Biochemist: What is the target?

Structural biologist: It is the pentacotripeptide-repeat region of a PRORP domain-containing protein from Amborella trichopoda. The site is a helical face, with hydrophobic side chains beside a polar patch.

Biochemist: The target sequence is MGKIGCQPDVVTHTTLTYGLGKDGRTEEAMALLEEMYHNGLNPDVVTYNTLVNALCKRNKVEEALALHKEMGKRGCQPDVVTYNTVIDGLCKGGRMEEAMSCWWKCVKMA

Our starting 72-residue minibinder is PTPQERAAFRARLKATSKLRSGELNEREGVREYIRDLRALGVSDEDIKAMVPQLRAWAKRMYAEKAEEAANQ

Modelled complex:
């Protein structure tokens, strides 16, 4: 009886979430992300960044901000890619004061 | 935000525009922004610590023009 790829589908969920995010199918990607949480799976930073970017490209800035906050709460440290994605979304949404604060926080991380 | 933070963000917007248009590549964009930070009084020690973040930002802004073309 050979070992099968029966990890709790983390590879499958990550691959699908990434693909859905790249295709702009953000509602489906967010639903799959929630399924990962229910199964005790932890998305990686690449998965989060893909979704944050997809949400920002669809002008869903509030959802992108909520996801950015959620990833930090779940122990997935936002990185410089995450910050730049959020800053772009805030700028496109006219939220310049928030973008300014976010940028300075990002460059002061080190 | 402080006056320095506001000025640094305005410099970011200026460099972002040049990176996205292709007027500056990644390296040129970082160099220009560092020059602006120095003019604002940001210490060389602080600037050195910021460089990885600045390179990531400039790389992303420069790559967005190619991404837009690929999506058309």
């Amino acid at each position: 009886m050979g070992k099968i790829g029966c990890q709790p589908d983390v590879v499958t969920h990550t691959t699908l979430t990434y693909g859905l995010g790249k295709d702009g199918r953000t509602e489906e990607a967010m639903a799959l992300l929630e399924e990962m949480y229910h199964n005790g799976l932890n998305p990686d930073v690449v998965t989060y960044n893909t979704l944050v970017n997809a949400l920002c490209k669809r002008n869903k800035v509030e959802e992108a901000l909520a996801l950015h906050k959620e990833m930090g709460k779940r122990g997935c440290q936002p990185d410089v890619v995450t910050y730049n994605t959020v800053i772009d979304g805030l700028c496109k949404g006219g939220r310049m004061e928030e973008a300014m604060s976010c940028w300075w926080k990002c460059v002061k991380m080190a | 935000p402080t006056p320095q933070e506001r000025a640094a963000f305005r410099a970011r917007l200026k460099a972002t525009s040049k990176l996205r248009s292709g007027e500056l590549n990644e390296r040129e964009g970082v160099r220009e922004y560092i020059r602006d930070l120095r003019a604002l009084g940001v210490s060389d020690e602080d600037i050195k610590a910021m460089v990885p973040q600045l390179r990531a930002w400039a790389k992303r802004m420069y790559a967005e023009k190619a991404e837009e073309a690929a999506n058309q």

How do they meet?

Structural biologist: Binder helices 1 and 3 cover target Met100, Trp103 and Trp104 and reach the polar Asn84 and Asp88. All structures and binding outcomes here are computed, not measured.

Biochemist: What happens with Arg12→Trp and Tyr33→Ile in the binder?

Structural biologist: Predicted binding is greatly reduced. Originally, Arg12 in helix 1 hydrogen-bonds to target Asn84, and Tyr33 in helix 2 to target Trp103. The variant has no reliable placement, so neither substitution can be singled out.

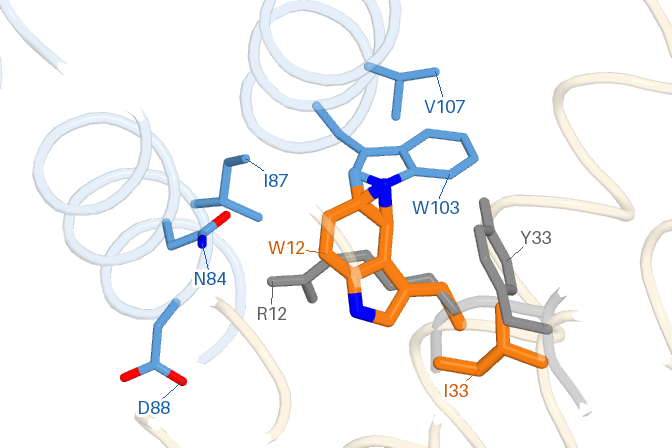
Arg12→Trp and Tyr33→Ile near target Asn84 and Trp103, with old side chains gray, new ones orange and target residues blue. In every panel, a dashed line is a polar contact in that particular model; some don't hold up in repeat predictions, and the text doesn't count them.

Biochemist: And Glu5→Arg with Gln53→Leu?

Structural biologist: This variant is predicted to bind more weakly. Arg5 still touches target Trp104 but lacks glutamate's hydrogen bond. In helix 3, Leu53 gains target Trp103 and a backbone hydrogen bond to Asn84, but gives up Val107 and Met109. Either change could be responsible.

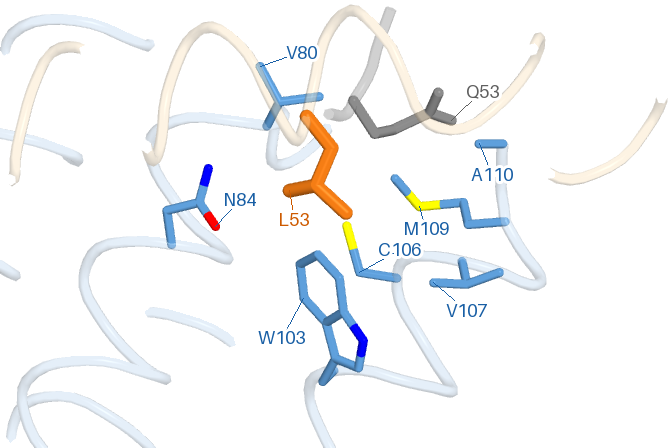
Gln53→Leu with target Val80, Trp103, Cys106 and Val107.

Biochemist: What about Pro1→Phe, in the N-terminal loop?

Structural biologist: It is predicted to be neutral. The ring keeps target Met100 and trades Glu97 for Ser101 and Trp104, while binder Met50 loses Trp104, perhaps cancelling any gain.

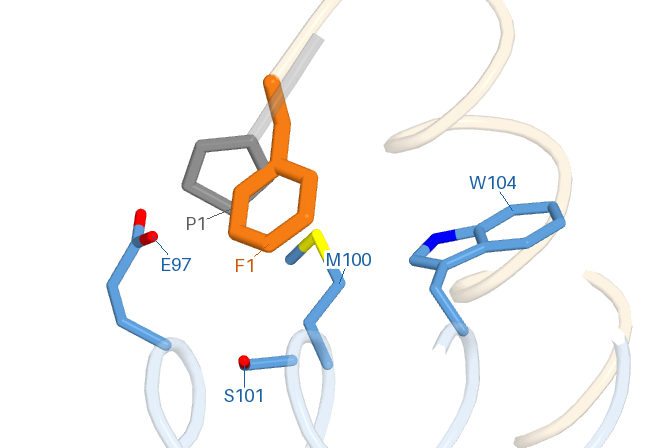
Pro1→Phe with target Glu97, Met100, Ser101 and Trp104.

Biochemist: Phe9→Met together with Leu54→Pro?

Structural biologist: The pair is predicted to be severely damaging, and the complex becomes uncertain. In the incumbent, our best design so far, Phe9 nestles among target Ile87, Cys91, Ala99, Met100 and Trp103, while Leu54 touches Trp103. Methionine may fill that hollow poorly, and proline may disrupt helix 3.

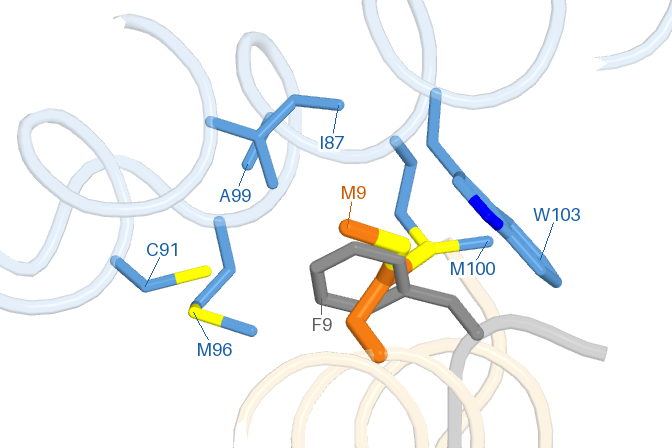
Phe9→Met with target Ile87, Ala99, Met100 and Trp103.

Biochemist: How does Trp57→Asn fare in helix 3?

Structural biologist: Predicted binding is greatly improved, making this the incumbent. Tryptophan lies against target Trp103, whereas asparagine meets Asn84. Binder Met50 now reaches Trp103, Arg12 reaches Ile87, and Gln53 hydrogen-bonds to the backbone of target Cys106. Some contacts go, including Tyr33's hydrogen bond, but removing bulk plausibly lets the helices settle better.

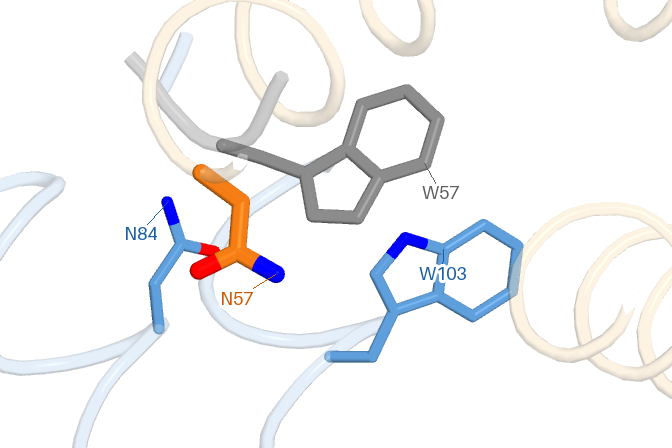
Trp57→Asn with target Asn84 and Trp103.

Biochemist: On that background, Pro1→Met and Phe9→Met?

Structural biologist: The variant is predicted to bind far more weakly, with no dependable docking. Both original residues touch target Met100. Phe9→Met is the likelier suspect, since position 1 accepts phenylalanine, but it is not isolated.

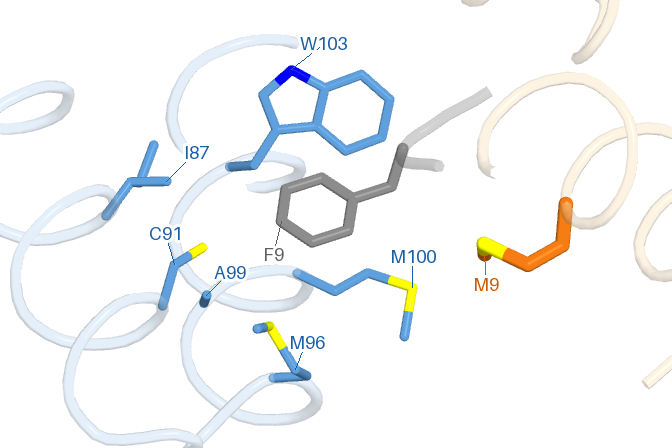
Phe9→Met overlaid on the incumbent's pose, near target Met100 and Trp103.

Biochemist: Phe9→Arg with Arg20→Met?

Structural biologist: These are predicted to be strongly deleterious, leaving the binding mode unresolved. Presumably a charge suits Phe9's hydrophobic hollow badly, and methionine cannot replace the salt bridge from binder Arg20 to target Asp88.

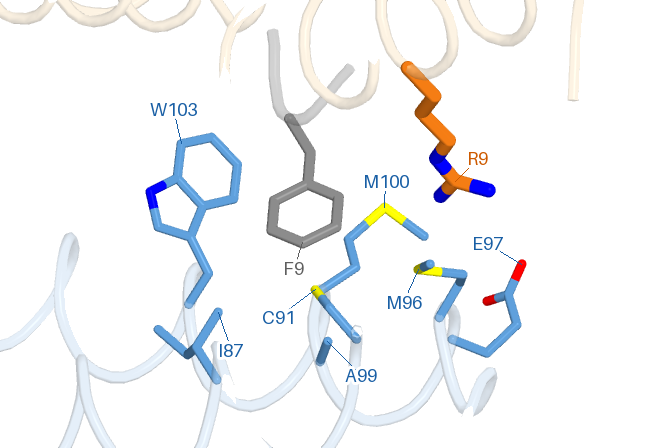
Phe9→Arg overlaid on the incumbent's pose, near target Ile87, Met100 and Trp103.

Biochemist: What does Leu13→Phe do in helix 1?

Structural biologist: Predicted binding is essentially unchanged, so the incumbent stays. Leucine only grazes target Cys91 and Met96, while phenylalanine rests against both. Binder Asn57 gains a hydrogen bond to target Asp88, but Arg12 loses Ile87. Added contact need not bring a net gain.

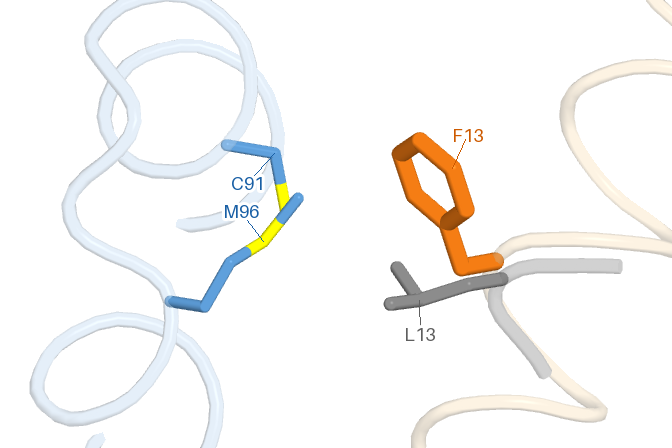
Leu13→Phe with target Cys91 and Met96.

Biochemist: And Arg6→Phe plus Phe9→Trp?

Structural biologist: Predicted binding is sharply reduced, and no trustworthy arrangement emerges. Replacing Arg6 removes its salt bridge to target Glu97, and tryptophan may be too large for Phe9's hollow.

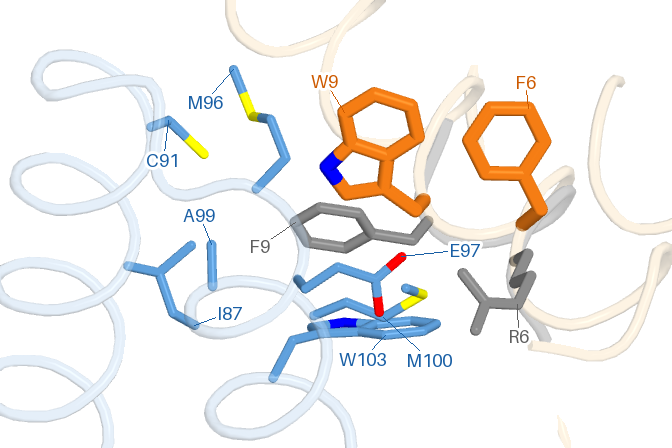
Arg6→Phe and Phe9→Trp overlaid on the incumbent's pose, near target Glu97, Met100 and Trp103.

Biochemist: Tyr33→Val alone?

Structural biologist: That is predicted to be damaging. Tyrosine now only brushes target Trp103, and valine makes no lasting target contact. Yet binder Arg12 loses target Ile87, and Gln53 loses Val107 and its hydrogen bond to Cys106. The ring may therefore brace the binder's contacting helices.

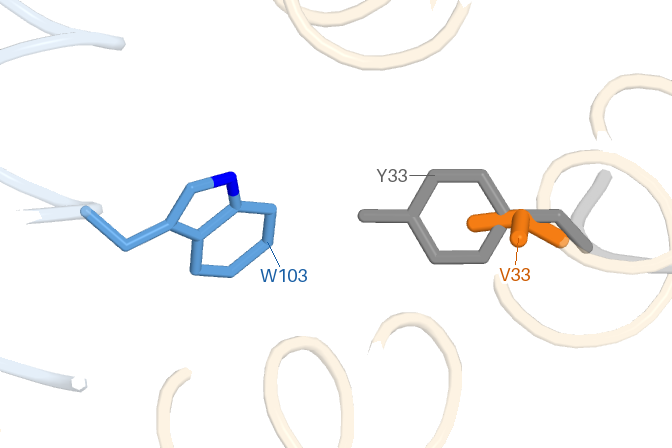
Tyr33→Val with target Trp103.

Biochemist: What about Pro1→Phe combined with Glu5→Gln?

Structural biologist: The variant is predicted to bind more tightly and becomes the incumbent. Phe1 extends from target Met100 to Ser101 and Trp104, and Gln5 keeps Trp104 while shedding a charge. Binder Asn57 gains a hydrogen bond to target Asp88 as Gln53 loses its bond to Cys106. Pro1→Phe alone is neutral in the starting design, but the background differs, so the credit stays with the pair.

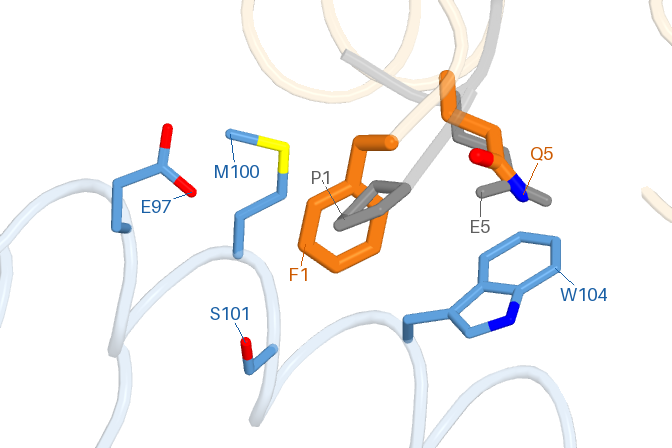
Pro1→Phe and Glu5→Gln with target Met100, Ser101 and Trp104.

Biochemist: What follows from Asn57→Trp?

Structural biologist: This reversal is predicted to be highly deleterious. Tryptophan touches target Asn84 and Trp103 but forfeits the hydrogen bond to Asp88. Binder Met50 loses Trp103, and Arg12 loses Ile87, both contacts that arrive with asparagine. That supports the idea that a big ring here obstructs its neighbors.

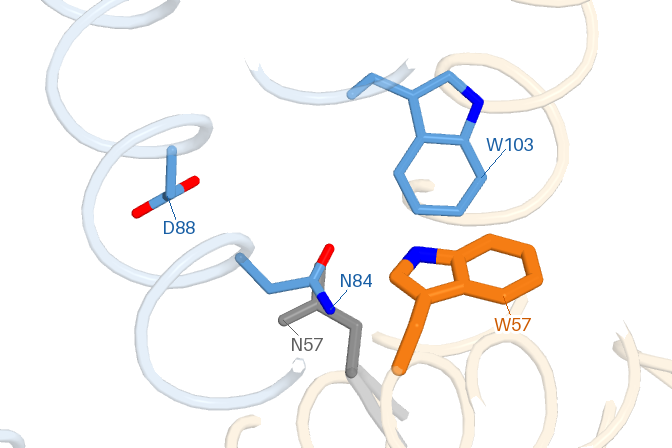
Asn57→Trp with target Asn84, Asp88 and Trp103.

Biochemist: Phe9→Tyr and Arg60→Lys?

Structural biologist: Predicted binding is much reduced. The binder shifts, with Tyr9 meeting target Val81 and Asn84 instead of the hollow. In helix 3, Lys60 makes no stable contact where arginine forms a salt bridge with target Asp88. The added hydroxyl, the shorter basic side chain or both could be responsible.

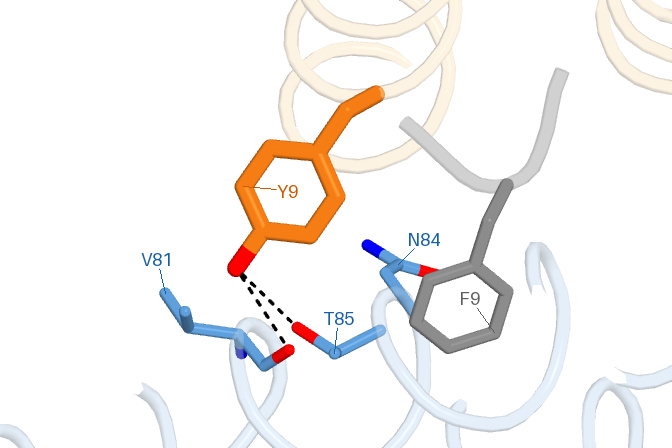
Phe9→Tyr with the old binder overlaid on the new pose, near target Val81, Asn84 and Thr85.

Biochemist: Arg12→Asp with Arg60→Met?

Structural biologist: This variant is predicted to bind much more weakly. Asp12 loses arginine's contacts with target Asn84 and Ile87 and scarcely reaches Trp103. Met60 touches target Val81 and Asn84 but cannot form the Asp88 salt bridge. Removing two positive charges and adding a negative one probably suits this acidic neighborhood poorly.

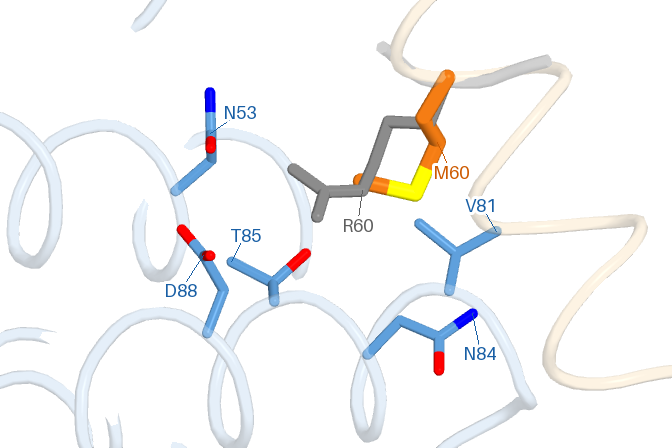
Arg60→Met with target Val81, Asn84 and Asp88.

Biochemist: And Ala8→Gln with Phe9→Ala?

Structural biologist: Together they are predicted to be very damaging, with no credible complex. Alanine would leave the hollow largely empty, and glutamine may crowd target Trp103, which Ala8 touches.

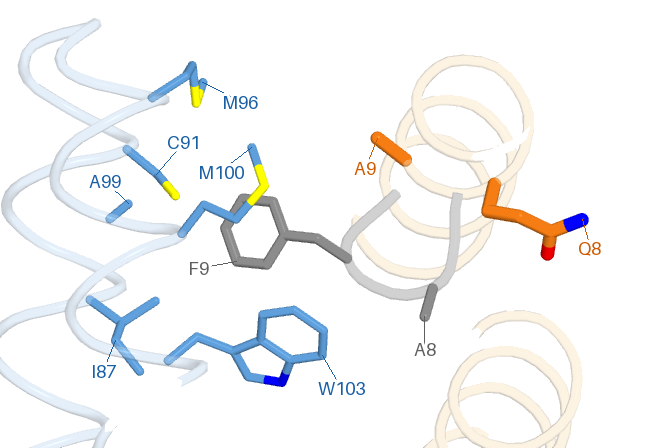
Ala8→Gln and Phe9→Ala overlaid on the incumbent's pose, near target Met100 and Trp103.

Biochemist: What about Arg12→Phe and Asp46→Leu?

Structural biologist: They are predicted to be advantageous, giving a new incumbent. Phe12 keeps target Trp103 while giving up Asn84 and Ile87. In helix 3, Leu46 lies against target Trp104, which aspartate hardly reaches and binder Gln5 now leaves. Binder Gln53 and Asn57 gain hydrogen bonds to target Asn84, although Asn57 releases Asp88. Nonpolar cover for both tryptophans may explain the gain, but neither substitution is isolated.

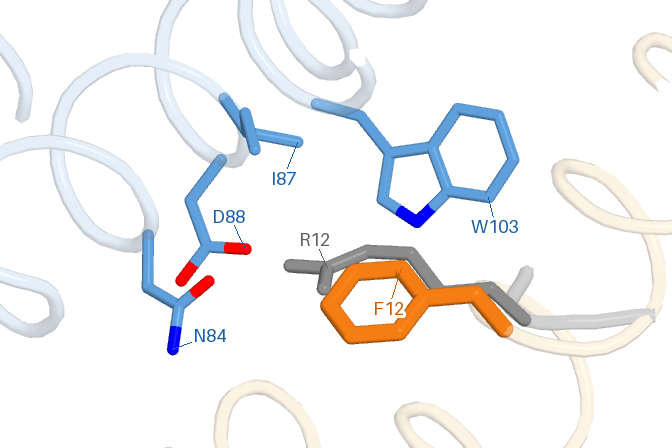
Arg12→Phe with target Asn84, Ile87 and Trp103.

Biochemist: Which design is best overall?

Structural biologist: That one, carrying Pro1→Phe, Glu5→Gln, Arg12→Phe, Asp46→Leu and Trp57→Asn. It is predicted to bind far more tightly than the start, with a confidently modelled interface.

Its sequence is FTPQQRAAFRAFLKATSKLRSGELNEREGVREYIRDLRALGVSDELIKAMVPQLRANAKRMYAEKAEEAANQ

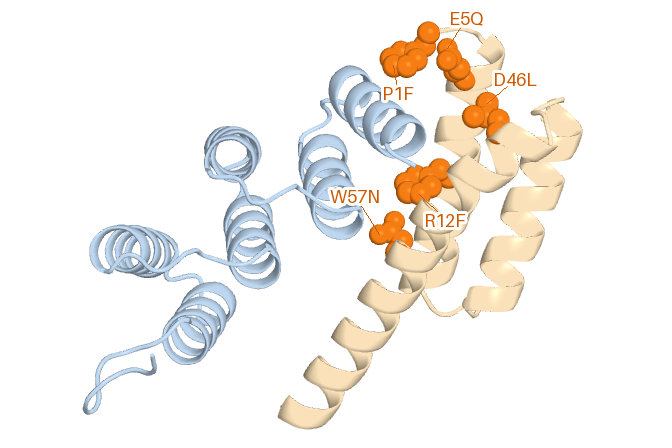
The final complex, with the target pale blue, the binder pale orange and side chains that differ from the start as orange spheres.

Biochemist: So what does this target want from a binder?

Structural biologist: The predictions favor nonpolar cover for target Met100, Trp103 and Trp104, supplied by binder Phe1, Ala8, Phe9, Phe12, Met50 and Leu46. Phe9 appears central: every variant replacing it fares much worse, though each carries a second substitution.

They also favor polar partners nearby: binder Gln53 and the small Asn57 for target Asn84, Arg20 and Arg60 for Asp88, and Arg6 for Glu97. The clearest things to avoid are tryptophan at binder position 57 and shrinking Tyr33 to valine. Paired substitutions also caution against removing those salt bridges, putting aspartate or tryptophan at position 12, or placing proline within helix 3.